Mutational analysis of an antibody Fv modelled against a bacterial phosphoesterase

The target was a phosphoesterase from an Anaerolineae bacterium, possibly a single domain of the full protein. Its site comprised several strands, their neighbouring loops and part of a helix. All structures and binding outcomes described here were computed, with no affinity measurements behind them.

Target sequence: MAEEVAMLFGVVSDTHGYFQPGLRKLFKGVDHILHAGDIDSQSVMAALEEIAPVTAVHGNVDRGLLAARYPAWLDMEVEGHRLLLVHRGGRVLQAEPTLAAILRRICPDIVVYGHTHRAQAGWEGSIYSFNPGLGGRPRLGIRPSAGLLVVEPGRVEGTIHML

Starting Fv sequences: VH: QVQLVQSGAEVKKPGASVKVSCKASGYDFEEFNIHWVRQAPGQGLEWMGYIKVFFDKAEYNQKFKDRVTMTRDTSTSTVYMELSSLRSEDTAVYYCARYDGSVQSLHYWGQGTLVTVSS VL: DVVMTQSPLSLPVTLGQPASISCRSSQSLLGSDGENVLHWFQQRPGQSPRRLIYKASNRDSGVPDRFSGSGSGTDFTLKISRVEAEDVGVYYCSQSYYKPYTFGGGTKVEIK

Numbering ran sequentially along each chain. Initially, heavy-chain CDR-H1 met target L93, G125 and S126, while CDR-H2 lay against the region from target L103 to D109. CDR-H3 and the light chain faced the segment from target E152 to E157. At each step, a script introduced a mutation into the template, the best design so far, and the two were compared.

The first step was light-chain G31→H, at a CDR-L1 glycine that only grazed target E152. In this variant, predicted recognition of the target was poorer. The histidine packed against target E152 and R155 and hydrogen-bonded to the P153 backbone, but heavy-chain E31 lost its contacts with target G125. The local gain may have been paid for across the interface.

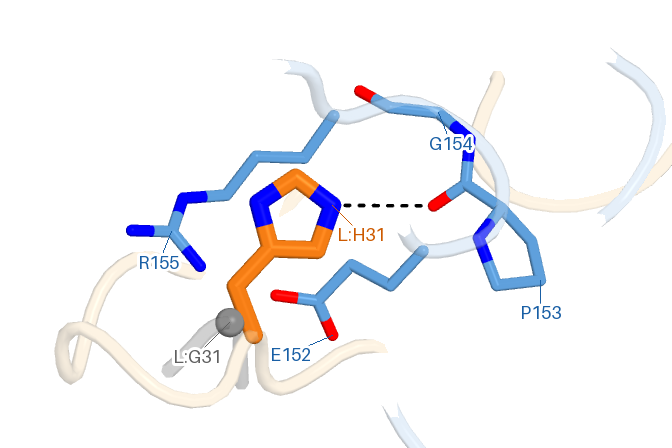
Light-chain G31→H, with the old residue in gray, the new side chain in orange and target E152, P153, G154 and R155 in blue. In every panel, a dashed line is a polar contact in that particular model; a bond that most other predictions lack is treated as absent in the text.

Heavy-chain Q104→Y replaced a CDR-H3 glutamine that rested on target R155 and hydrogen-bonded to the G154 backbone. Our calculations indicated that it favored complex formation, and the variant became the template. The tyrosine lay against target W123 and R155 and bonded to the V156 backbone, while CDR-H1 gave up some contact with target G125. A more hydrophobic residue may have suited this position.

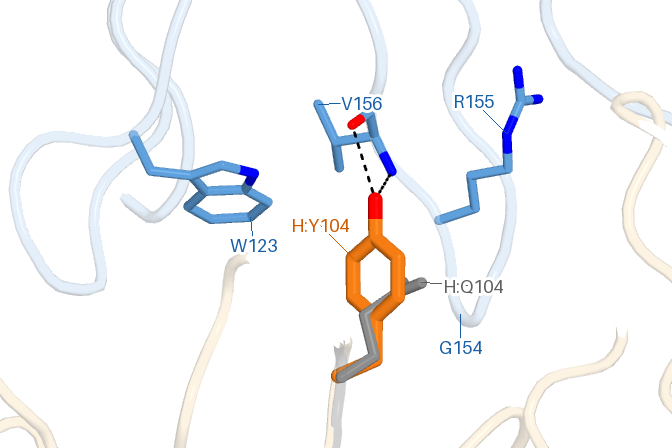
Heavy-chain Q104→Y beside target W123, G154, R155 and V156.

Light-chain G31→T returned to the glycine bordering target E152. I read the prediction as a non-event for binding. The threonine packed against target R155 and was apparently compact enough to be accommodated.

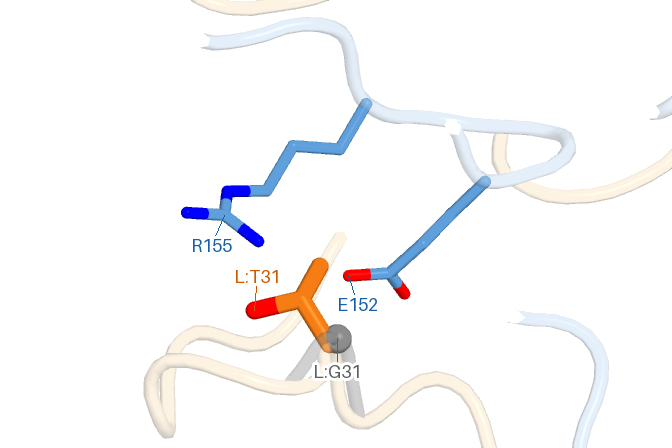
Light-chain G31→T beside target E152 and R155.

Heavy-chain Y104→V removed the tyrosine that touched target W123, R155 and V156. Recognition was predicted to remain intact. The valine made no lasting target contact, although heavy-chain F32 regained its packing on target G125. The tyrosine's specific contacts therefore seemed dispensable, and could not alone explain its earlier advantage.

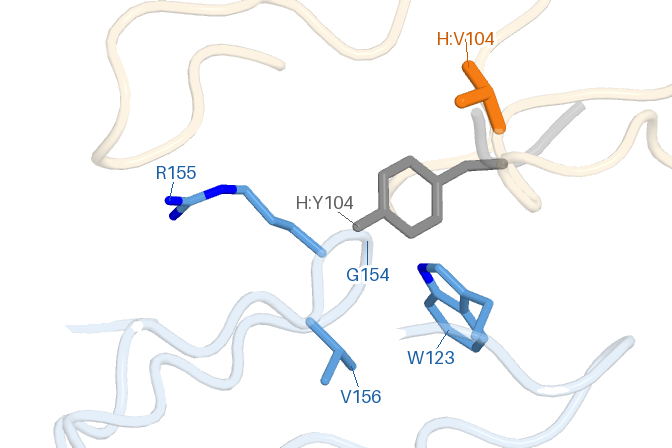
Heavy-chain Y104→V beside target W123, G154, R155 and V156.

Heavy-chain Y104→W enlarged the same ring beside target W123 and R155. Our calculations indicated that this was neutral toward complex formation. The indole spread across target H81, W123, G154, R155 and V156, while light-chain Y97 stopped packing on target E152. The position evidently tolerated hydrophobic residues of quite different sizes, and the tyrosine was kept.

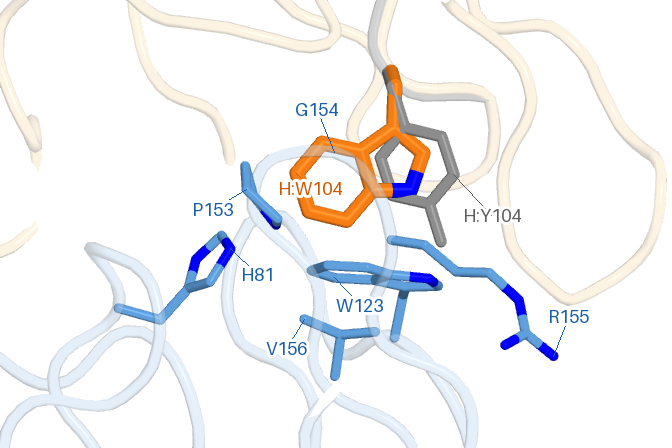
Heavy-chain Y104→W beside target H81, W123, G154, R155 and V156.

Light-chain S32→G removed a CDR-L1 hydroxyl that hydrogen-bonded to target E152 and R155. As I see it, predicted binding was essentially unchanged. The glycine retained a backbone bond to target E152, and heavy-chain G101 gained one to target W123. The hydroxyl's bonds may have been worth little, as is common where water competes, or their loss may have been offset.

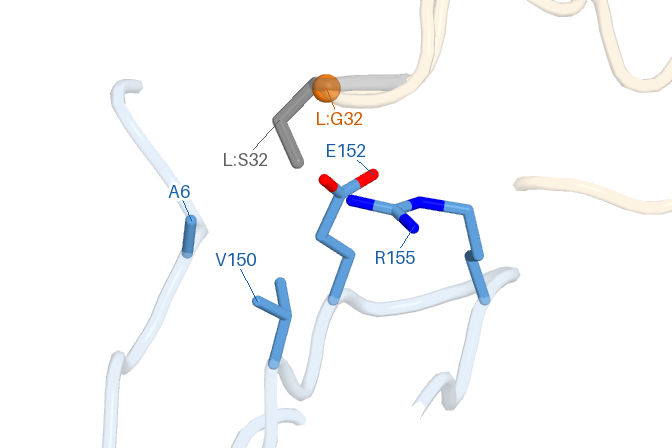
Light-chain S32→G beside target E152 and R155.

Light-chain Y97→A truncated a CDR-L3 tyrosine that covered target E152, P153 and G154, bonding to E152 through its side chain and to G154 through its backbone. In this variant, modelled recognition was poorer. Only the backbone bond survived, and the light-chain contacts around target R155 were rearranged. The tyrosine side chain probably both covered this turn and helped position neighbouring binder residues.

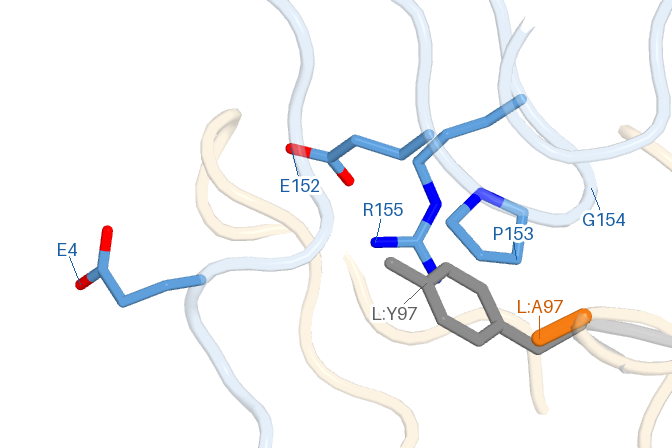
Light-chain Y97→A beside target E152, P153, G154 and R155.

Heavy-chain F55→L altered a CDR-H2 phenylalanine nestled among target L103, C107, P108 and I127. Our calculations indicated that it strongly disfavored complex formation. No reliable binding arrangement emerged, so the leucine's contacts could not be assigned. Hydrophobicity alone seemed insufficient, and this nonpolar patch may require the reach and flat face of an aromatic ring.

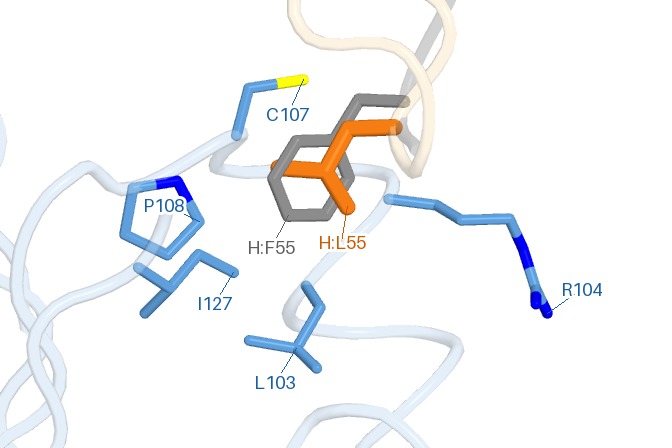
Heavy-chain F55→L beside target L103, R104, C107, P108 and I127.

Heavy-chain S102→N changed a CDR-H3 serine in marginal contact with target W123. To my eye, the prediction showed neither gain nor loss for binding. The asparagine packed against that tryptophan, but the added contact apparently counted for little.

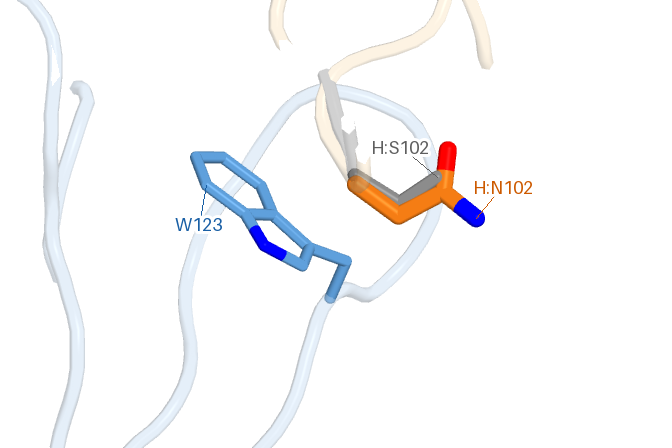
Heavy-chain S102→N beside target W123.

Light-chain S28→R involved a CDR-L1 serine with no persistent target contact. Predicted recognition was preserved. The arginine likewise found no steady partner, despite the target's acidic N-terminal segment nearby, and probably remained in solvent.

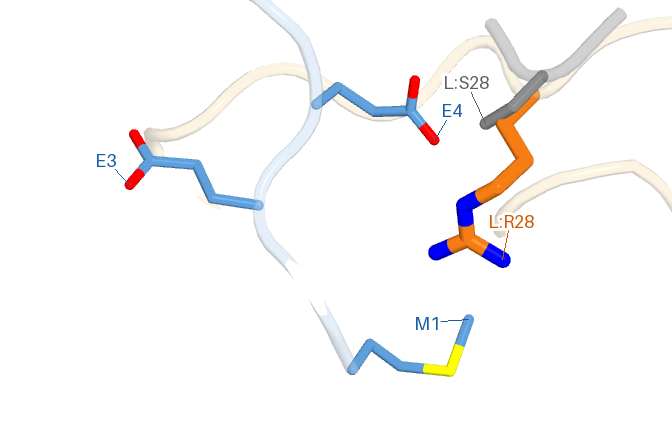
Light-chain S28→R with target M1, E3 and E4.

Heavy-chain E31→R reversed the charge of a CDR-H1 residue that packed on target L93 and G125 and shared a backbone hydrogen bond with S126. Our calculations indicated that complex formation was strongly disfavored. The arginine kept all these contacts, so they did not explain the result. Its charge or greater length may have been responsible.

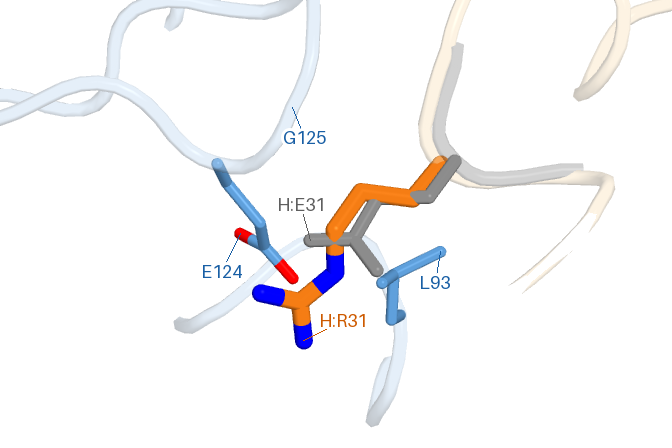
Heavy-chain E31→R beside target L93, E124 and G125.

Heavy-chain G101→Q added a side chain to a CDR-H3 glycine that scarcely reached target W123. I regard the result as a large predicted gain for binding, and this variant became the template. The glutamine packed on target W123 and hydrogen-bonded to the G125 backbone. Meanwhile, heavy-chain N33 lost its hold on target S126, and heavy-chain Y104 left target W123. Glutamine plausibly filled vacant space, its methylenes meeting the indole and its amide satisfying a backbone polar group.

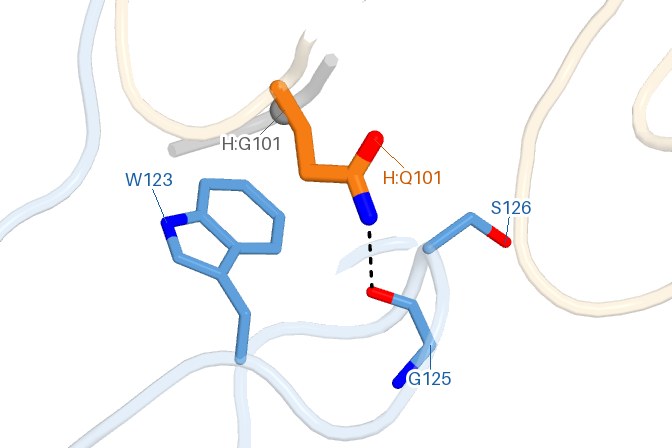
Heavy-chain G101→Q beside target W123, G125 and S126.

Heavy-chain N33→H replaced a CDR-H1 asparagine that now only brushed target S126. In this variant, computed recognition was poorer. The histidine packed against target S126 without forming a hydrogen bond. The contacts offered no clear cause, though the ring may have been an awkward fit.

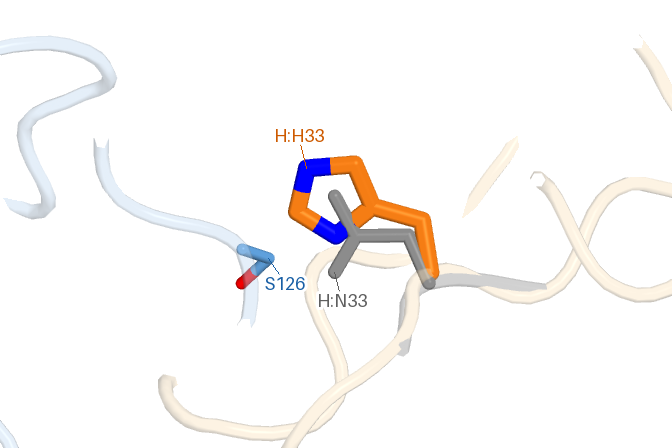
Heavy-chain N33→H beside target S126.

Light-chain G31→N revisited the glycine, which in this template lay at the margin of target E152 and R155. Our calculations indicated that it disfavored complex formation. The asparagine packed on target R155, just as the tolerated threonine had, so contacts did not account for the difference. Side-chain shape or the changed template may have mattered.

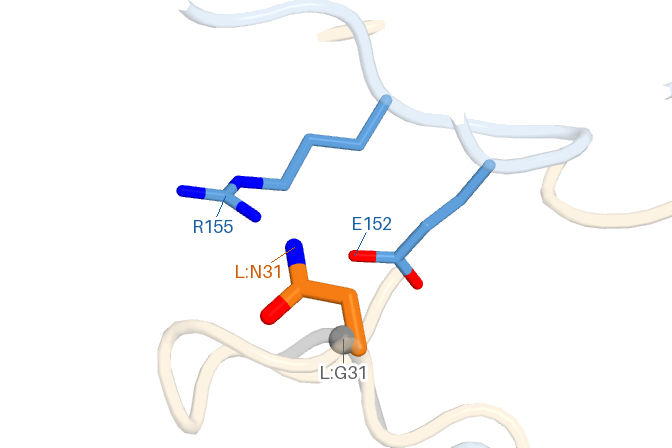
Light-chain G31→N beside target E152 and R155.

Light-chain G31→H was then repeated on the current template, at the same glycine next to target E152 and R155. In my reading, it was again a predicted loss for binding. The histidine packed on both residues and bonded to the target G154 backbone. No contacts disappeared elsewhere this time, so the earlier losses at target G125 could not be the general explanation. Additional contact from this position simply brought no predicted benefit.

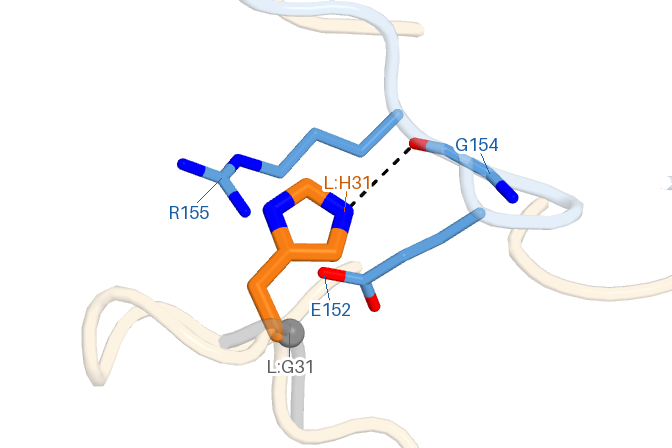
Light-chain G31→H beside target E152, G154 and R155.

Heavy-chain F55→Y added a hydroxyl to the ring seated among target L103, C107, P108 and I127. Modelled recognition was intact, and the template was retained. The tyrosine preserved that packing and added a hydrogen bond to the target P108 backbone. Together with the leucine result, this suggested that the ring mattered and the hydroxyl was optional.

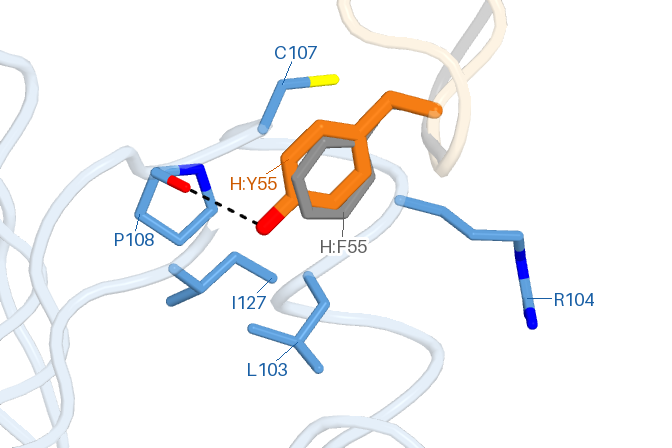
Heavy-chain F55→Y beside target L103, R104, C107, P108 and I127.

The best design overall carried heavy-chain G101→Q + Q104→Y. It was predicted to bind far better than the starting Fv, with a confidently modelled interface.

Final Fv sequences: VH: QVQLVQSGAEVKKPGASVKVSCKASGYDFEEFNIHWVRQAPGQGLEWMGYIKVFFDKAEYNQKFKDRVTMTRDTSTSTVYMELSSLRSEDTAVYYCARYDQSVYSLHYWGQGTLVTVSS VL: DVVMTQSPLSLPVTLGQPASISCRSSQSLLGSDGENVLHWFQQRPGQSPRRLIYKASNRDSGVPDRFSGSGSGTDFTLKISRVEAEDVGVYYCSQSYYKPYTFGGGTKVEIK

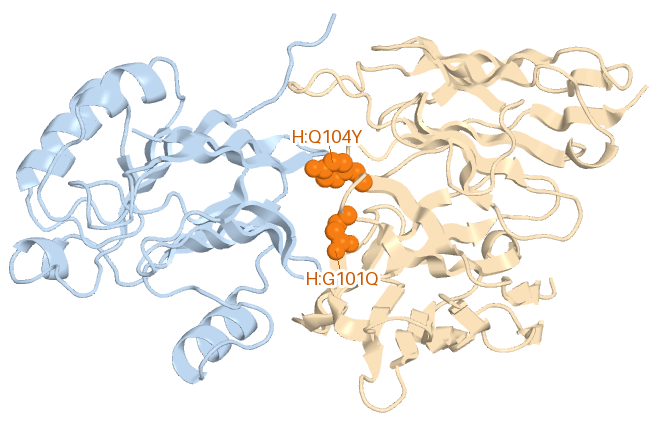
The final complex, with the target in pale blue, the binder in pale orange and the side chains changed from the start as orange spheres.

Taken together, the predictions favored an aromatic ring at heavy-chain 55 against target L103, C107, P108 and I127, glutamine at heavy-chain 101 to engage target W123 and the G125 backbone, and tyrosine at light-chain 97 over target E152 to G154. At heavy-chain 104, tyrosine was preferred to glutamine, with valine and tryptophan serving about as well. Salt bridges from heavy-chain K52 to target D109 and from light-chain D33 to target R155 were present in the final model, but were never tested by mutation.

The predictions argued against leucine at heavy-chain 55, arginine in place of heavy-chain E31, histidine in place of heavy-chain N33, and truncation of light-chain Y97. Light-chain 31 was best left as glycine, with threonine tolerated but histidine and asparagine disfavored. Light-chain 28 and 32 and heavy-chain 102 accepted the substitutions tried. Extra contacts alone were a poor guide: the largest predicted gain came from a side chain that paired packing with a hydrogen bond to the target backbone, yet the same pairing did not help at light-chain 31.